The target is a Crp/Fnr family transcriptional regulator from Pseudomonadota: MKDWEKRMLAAARDLEEGERETVIGFAEYLGQRGEKEERPTPEPVDIPRPEKESVVKAIRRLSATYPMLDKAKMLDETSQLMAEHTLQGREADSVIDELETVFYRHYERNFGTAGEDGE

The starting binder is a nanobody, numbered sequentially along its chain: EVQLVESGGGLVQPGGSLRLSCAASGFTSIILYEAWYRQAPGKGRELVAGILLTGRTNYADSVKGRFTISRDNAKNTLYLQMNSLRPEDTAVYYCAALTLDPGRGEFYGHWGQGTLVTVSS

Modelled complex:
């Protein structure tokens, strides 16, 4: 997990539910403010997958590969996959393969041109 | 010390209901995911139901519509309401949690001791 994500979760530690929703809403508002000026179609950063890496390192690499994605909105999916690795013993390579698919799917959904193909 | 303590297991007839509880204590980390797993004799441990930090839930196909996971944040307690129980639901049920330690940037799994649920005539 990126340093800013760790800081956000730590800051949220003692927040009440309403305050937490306010922080999330503010983060979403800020993400919208300047985006129209800079947007042709953003491209993923080409970062090679190492031969061996932990699931934590893979999440960091994929977050850097797709900097245009809102990682807070992906927290549920990444947490569930991390739980499958940590609690259920699912192999790291299998989890990382699925994490790569999750990140790519979010990229295609938000920035892709696919229309009706590939469903 | 991090502790997860299950309760509420027991013997129940088919079609009956039980409510499992899992009291959590000793956590100084953020709990990202809480779940119930079960293990029948001679079988592997399987996910039954989970709840994410955001409140979103997920269920195994075999329990959808019959079981409900919930969390009481004020009591730091996780629940599993089990309705329309079947003999195949017989298992030891385990409470589990995934935590993030913000200082180390690492994820950790925590498990309770388990509570036995027996569904039999």
């Amino acid at each position: 997990m990126k340093d800013w994500e760790k800081r956000m979760l730590a800051a949220a530690r003692d927040l009440e539910e309403g305050e937490r929703e306010t922080v999330i809403g503010f983060a979403e508002y800020l993400g919208q403010r300047g985006e129209k000026e800079e947007r042709p179609t953003p491209e993923p950063v080409d970062i090679p997958r190492p031969e061996k890496e932990s699931v934590v390192k893979a999440i960091r690499r994929l977050s850097a590969t797709y900097p245009m994605l809102d990682k807070a909105k992906m927290l549920d999916e990444t947490s569930q996959l991390m739980a499958e690795h940590t609690l259920q013993g699912r192999e790291a390579d299998s989890v990382i393969d699925e994490l790569e698919t999750v990140f790519y799917r979010h990229y295609e959904r938000n920035f892709g041109t696919a229309g009706e193909d590939g469903e | 010390e991090v502790q997860l303590v299950e309760s509420g297991g027991g013997l129940v007839q088919p079609g009956g209901s039980l409510r499992l509880s899992c009291a959590a204590s000793g956590f100084t980390s953020i709990i990202l995911y809480e779940a119930w797993y079960r293990q029948a004799p001679g079988k592997g441990r399987e996910l039954v139901a989970g709840i994410l930090l955001t409140g979103r839930t997920n269920y195994a196909d075999s329990v959808k519509g019959r079981f409900t996971i919930s969390r009481d944040n004020a009591k730091n307690t996780l629940y599993l309401q089990m309705n329309s129980l079947r003999p195949e639901d017989t298992a030891v049920y385990y409470c589990a949690a995934l935590t993030l330690d913000p200082g180390r940037g690492e994820f950790y799994g925590h498990w309770g001791q388990g509570t036995l649920v027996t569904v039999s005539s």

Every structure and outcome here is a computed prediction, and none comes from an experiment.

## L98W and F107Y

Will the target be bound less tightly after L98W and F107Y, both in the binder's CDR3?

Yes, far less tightly in the prediction, so the starting design remains the template, the best design so far. Its Leu98 rests on target Met82, Ala83 and Thr86, and its Phe107 on target Val56 and Met82. The mutant cannot be placed reliably, perhaps because tryptophan is too bulky for this helix surface.

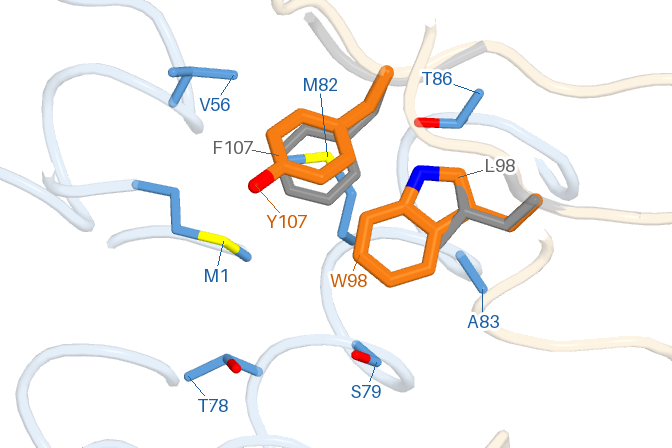
L98W and F107Y overlaid on the earlier pose near target Val56, Met82 and Thr86, with old side chains gray, new ones orange and target residues blue. These views use one predicted model apiece and draw its polar contacts as dashes; the discussion ignores those that don't recur across predictions.

## L98W and F107K

Would L98W with F107K be a gain or a loss for binding?

A large predicted loss. Again no dependable pose emerges. Lysine brings a charge to the position facing the target's nonpolar Val56 and Met82. Both mutants share Trp98, which makes it a suspect, though it is never tested alone.

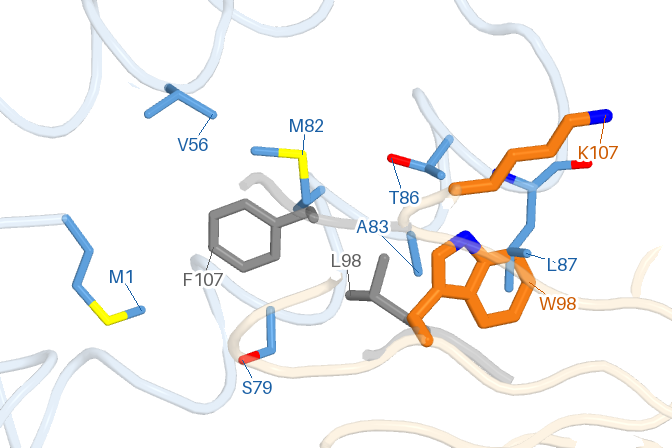
L98W and F107K overlaid on the earlier pose near target Val56, Met82 and Leu87.

## A96S and P102L

With A96S and P102L, does the binder become less sticky toward the target?

Yes, it is modelled as less sticky. Binder Ser96 still meets target Leu87, as alanine does, and Leu102 reaches target Gly25 and Phe26, where proline has no stable contact. A hydroxyl against leucine may cost more than the added contacts return.

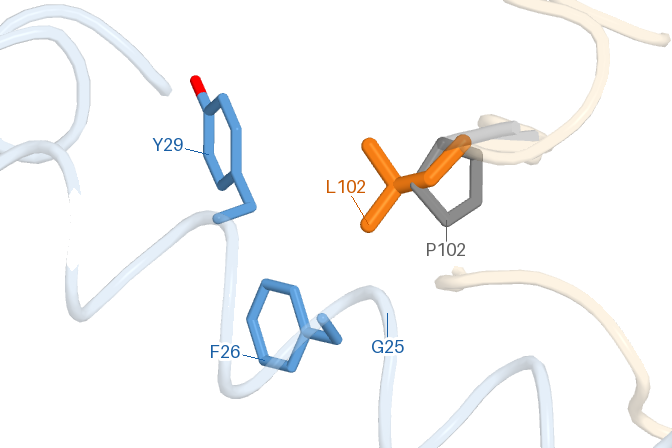
P102L beside target Gly25, Phe26 and Tyr29, with the old binder overlaid on the new pose.

## L52F and G103R

Is my colleague right that the mutant with L52F and G103R binds more poorly than the template?

No, it is predicted to bind more strongly, and it becomes the template. In CDR2, Leu52 meets only target Asp76, whereas Phe52 also covers target Ser79 and Gln80. Binder Arg103 reaches target Leu9, where glycine has no lasting partner. The pose shifts, and binder Tyr37 loses its hydrogen bond to target Gln88. Broader coverage of the helix plausibly helps, but either substitution could be responsible.

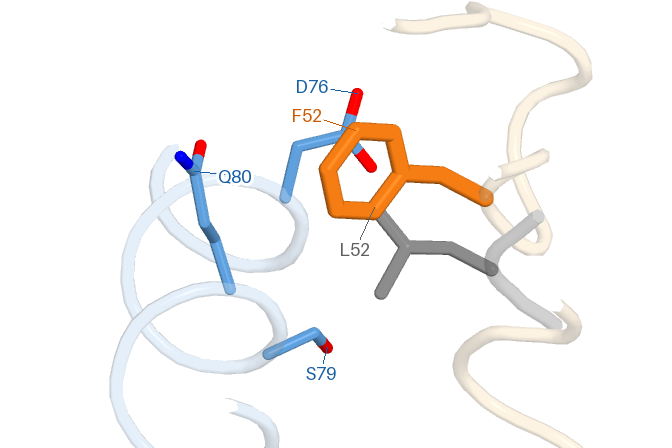
L52F beside target Asp76, Ser79 and Gln80.

## I31L and L98V

What happens to binding if we go with I31L and L98V?

Predicted binding gets much weaker. Binder position 31 holds no steady contact either way. Leu98 spans target Ser79, Met82, Ala83 and Thr86, while Val98, in a different pose, meets target Thr86 and Leu87. The shorter, branched valine probably cannot fill the same space.

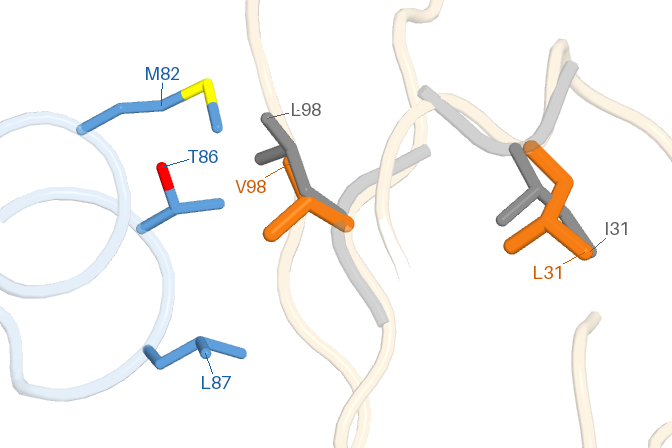
L98V and I31L with target Met82, Thr86 and Leu87 in the new pose.

## T54V and P102A

Which binds more tightly, the template or the mutant with T54V and P102A?

The template, by a wide computed margin. Binder Thr54 hydrogen bonds to target Asp76, and valine, though similar in shape, lacks the necessary hydroxyl. The pose shifts, putting Val54 against target Trp4, while Ala102, unengaged as proline, grazes target Leu15, Glu19, Thr22 and Val23. Losing the polar anchor may explain the drop.

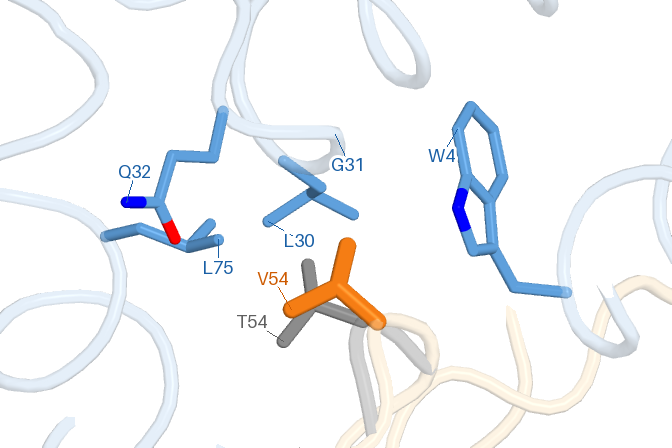
T54V with target Trp4, Leu30 and Leu75 in the new pose.

## A96F and H110M

Will the target be held less tightly after A96F and H110M?

Yes, far less tightly by prediction. In the template, Ala96 sits against target Leu87 and His110 just brushes it. The mutant has no trustworthy pose, so crowding by a phenyl ring in place of a methyl group is only a guess.

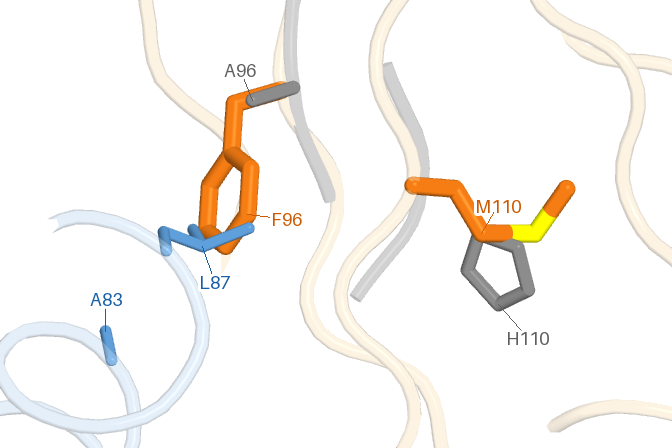
A96F and H110M overlaid on the earlier pose near target Ala83 and Leu87.

## L98H and R103N

Would L98H with R103N be a gain or a loss?

A large loss in modelled binding. In a shifted pose, binder His98 hydrogen bonds to target Thr86 but gives up leucine's contact with target Ser79. Binder Asn103 loses target Leu9, while binder Leu53 gains target Leu75. A polar ring may be a poor exchange for leucine on this largely nonpolar patch.

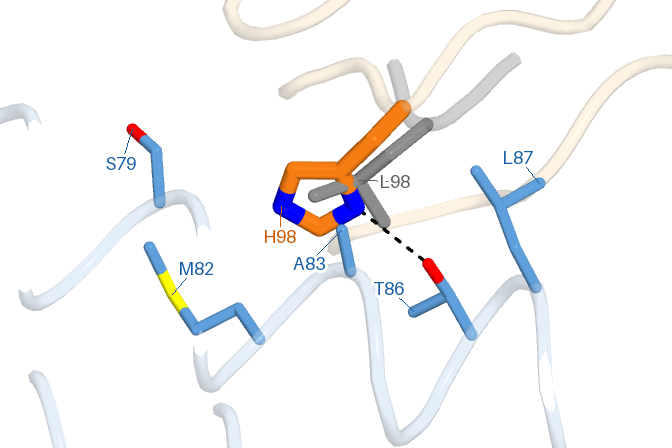
L98H among target Ser79, Met82, Ala83 and Thr86.

## N58E and F107Y

Can you tell me whether N58E and F107Y make the binder less sticky?

It is predicted to become stickier, and this mutant is the new template. Binder Glu58 hydrogen bonds to target Gln80, which asparagine only skims. Tyr107 keeps phenylalanine's contacts with target Val56 and Met82 and adds Ile59. Binder Tyr33 also picks up target Leu87, and Tyr37 regains its bond to target Gln88. The benefit could come from the extra packing, the hydrogen bonds or both.

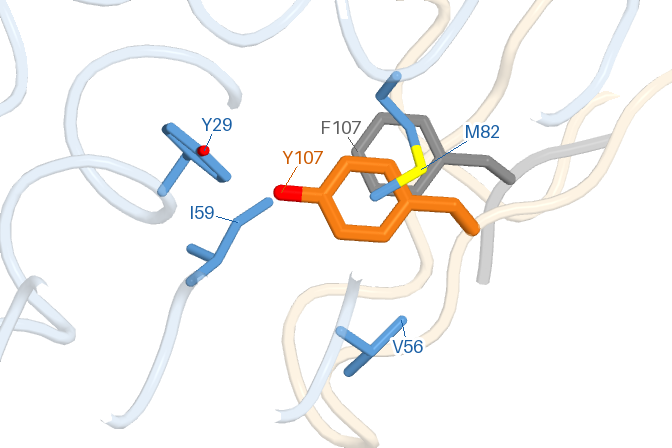
F107Y among target Tyr29, Val56, Ile59 and Met82.

## G105R and Y108R

Is it true, as my colleague thinks, that G105R with Y108R weakens binding?

No, predicted binding is comparable, and the template stays. Binder Gly105 grazes target Val56, whereas Arg105 lies against target Tyr29 but near the positive target Arg60, so packing and repulsion may cancel. Binder position 108 scarcely reaches target Thr86 with either side chain.

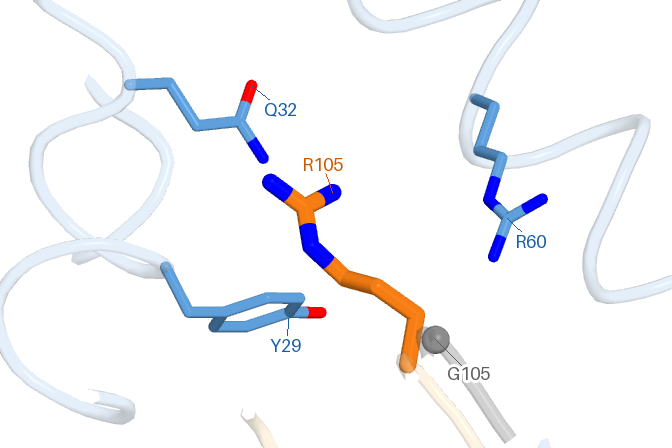
G105R near target Tyr29, Gln32 and Arg60 in the new pose.

## F52M and R56Y

What happens to binding with F52M and R56Y?

It weakens in the model. Binder Met52 keeps target Asp76 and Gln80 but loses the ring's contact with target Ser79. Binder Arg56 forms a salt bridge with target Asp76, which the neutral Tyr56 hardly touches. Both reduced coverage and the missing charge pair could contribute.

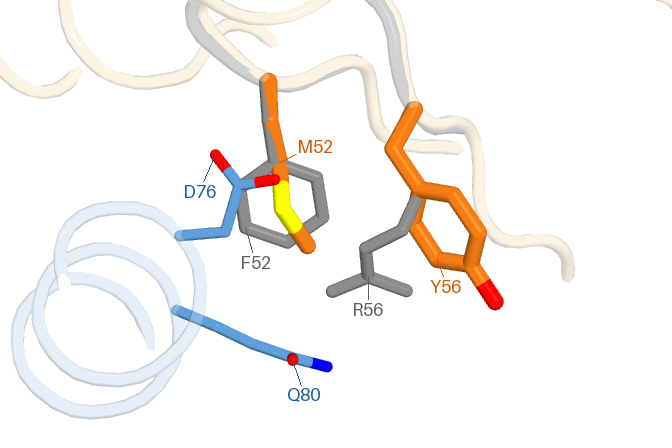
F52M and R56Y beside target Asp76 and Gln80 in the new pose.

## L100V and G109D

Compare the mutant carrying L100V and G109D with the template: which binds more tightly?

The template is predicted to bind far more tightly. Binder Val100 loses leucine's contact with target Tyr29, and Asp109, like glycine, only skims target Thr86 and Leu87. A carboxylate near that leucine, or lost glycine flexibility, may hurt, but the contacts do not explain so large a drop.

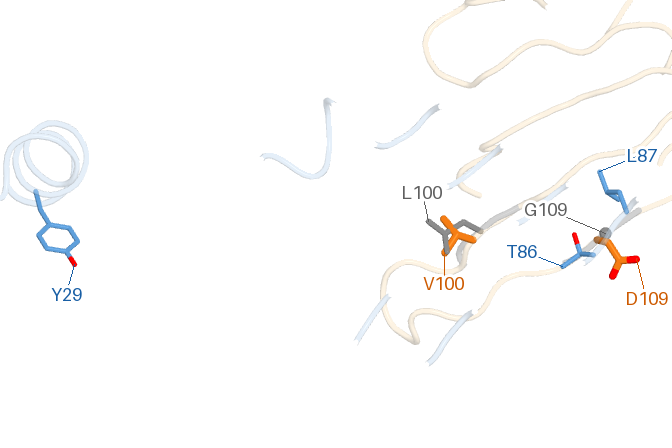
G109D and L100V with target Tyr29, Thr86 and Leu87.

## L53Y and L98Q

Will the target be bound less tightly after L53Y and L98Q?

Yes, much less tightly, as computed. Binder position 53 meets target Phe26 either way. Gln98 hydrogen bonds to the backbone of target Ser79 and Met82, but its packing narrows to Met82 and Ala83, and binder Tyr37 comes off target Leu87. Polar bonds again seem unable to replace leucine's nonpolar fit.

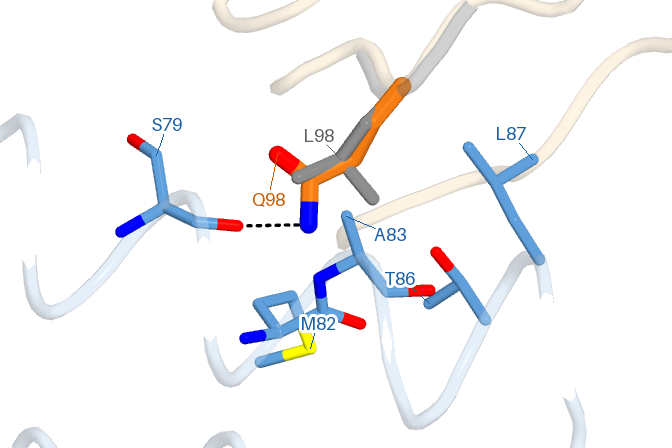
L98Q among target Ser79, Met82, Ala83 and Thr86 in the new pose.

## F52N and T54R

Would F52N with T54R be a gain or a loss for binding?

A heavy predicted loss. Binder Asn52 trades the ring's broad packing for a hydrogen bond to target Asp76. Arg54 replaces threonine's hydrogen bond to that aspartate with a salt bridge and bonds to the backbone of target Ala72. Binder Leu53 and Arg56 gain packing, but Leu98 loses target Ser79. The new polar links apparently do not repay the lost fit.

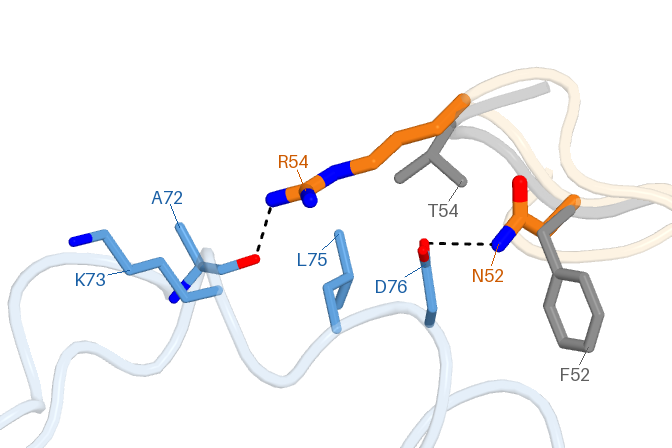
T54R and F52N near target Ala72, Leu75 and Asp76 in the new pose.

## E58N and L100F

With E58N and L100F, does the binder become less sticky?

No, it is modelled as stickier, and it becomes the template. The contacts do not explain why. Binder Asn58 gives up the hydrogen bond to target Gln80, and Phe100 has no steady partner, whereas leucine meets target Tyr29. Binder Tyr33 also loses target Leu87, and Tyr37 its bond to target Gln88, so neither hydrogen bond appears essential.

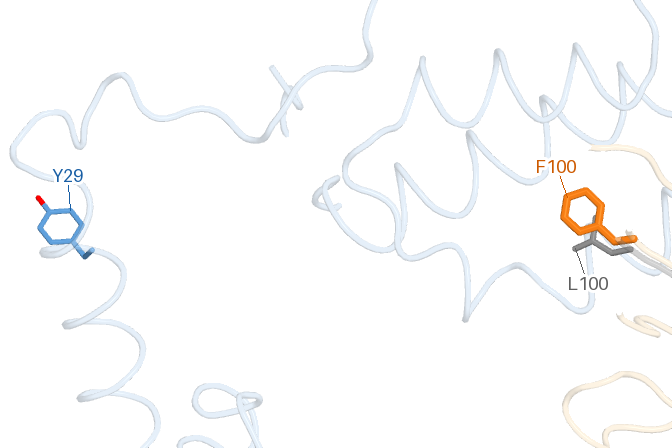
L100F with target Tyr29.

## L32D and Y108T

My colleague expects the mutant with L32D and Y108T to bind more poorly than the template. Do you agree?

Yes, the prediction sides with your colleague. In CDR1, Leu32 leans on target Leu75, while Asp32 instead hydrogen bonds to target Ser79. Binder Leu98 loses that serine, and Tyr107 loses target Ile59. Binder position 108 still only brushes target Thr86, so reduced packing elsewhere is the likelier cause.

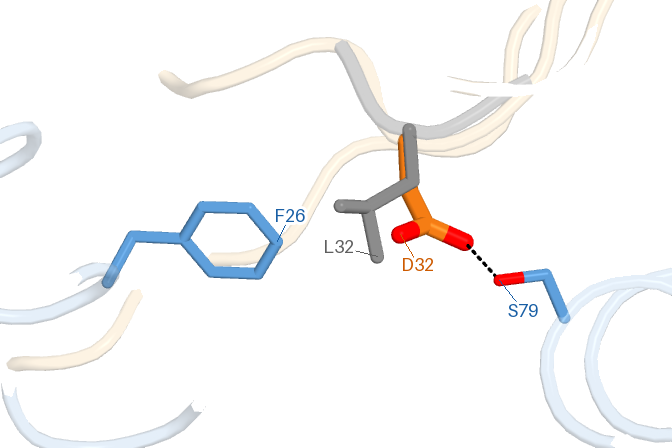
L32D near target Phe26 and Ser79 in the new pose.

## L98G and Y107F

What happens if we go with L98G and Y107F?

Predicted binding gets weaker. Lacking a side chain, binder Gly98 only grazes target Met82, Thr86 and Leu87. The pose shifts, and Phe107 adds target Val55 to tyrosine's contacts. Binder Leu32, Tyr37 and Arg56 also gain interactions, which may partly cushion the loss of leucine.

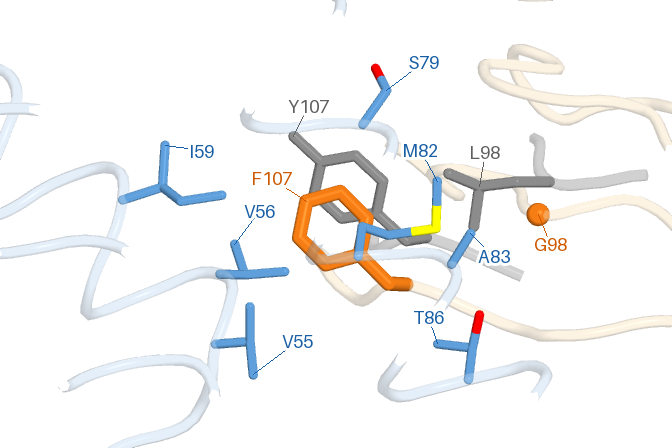
Y107F and L98G with target Val55, Val56, Ile59, Met82 and Thr86.

## S29G and T54S

Which binds more tightly, the mutant with S29G and T54S or the template?

Neither: they look equivalent in the model, and the template stays. Binder Gly29 brushes target Thr22, where serine has no regular contact. Ser54 loses threonine's packing on target Asp76 but keeps the hydrogen bond, suggesting that the hydroxyl matters more than the methyl group.

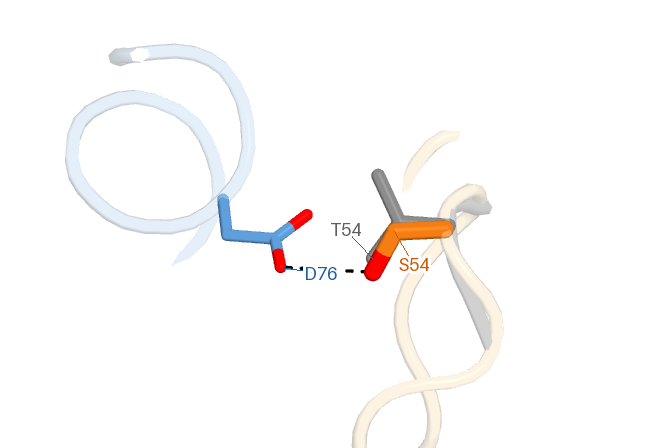
T54S beside target Asp76 in the new pose.

## The resulting design

Which design comes out best?

The template reached through E58N and L100F, which is predicted to bind far better than the start. It differs from the start by L52F, L100F, G103R and F107Y: EVQLVESGGGLVQPGGSLRLSCAASGFTSIILYEAWYRQAPGKGRELVAGIFLTGRTNYADSVKGRFTISRDNAKNTLYLQMNSLRPEDTAVYYCAALTFDPRRGEYYGHWGQGTLVTVSS

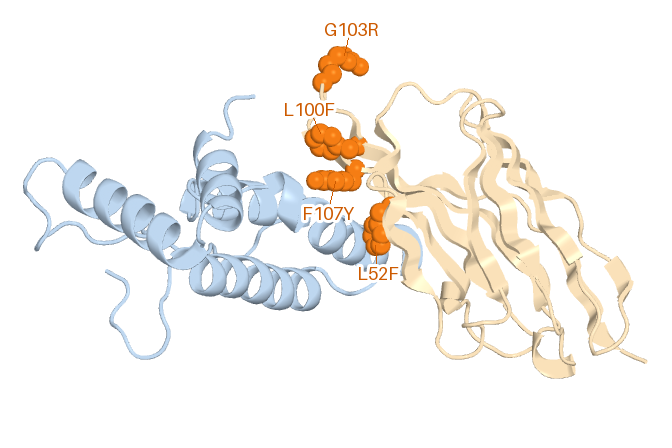
The final complex, with the target pale blue, the binder pale orange and side chains that differ from the start as orange spheres.

What does this target want from a binder?

The predictions favor nonpolar coverage of the target's helical stretch from Leu75 to Gln88. Binder Leu98 lies at its center, and every mutant replacing it fares worse, though always alongside another substitution. Around it, the favored binder has an aromatic ring at 52 over target Asp76, Ser79 and Gln80, another at 107 against target Val56, Ile59 and Met82, and Leu32 on target Leu75. Binder Tyr33 covers target Ala83, while the small Ala96 joins framework Tyr37 and Trp111 around target Leu87. The main polar anchor is target Asp76, met by a small hydroxyl side chain at binder position 54 and arginine at 56.

The predictions argue against extra bulk at binder positions 96 and 98, against shrinking Leu98, and against trading nonpolar packing at 32, 52 or 98 for hydrogen bonds.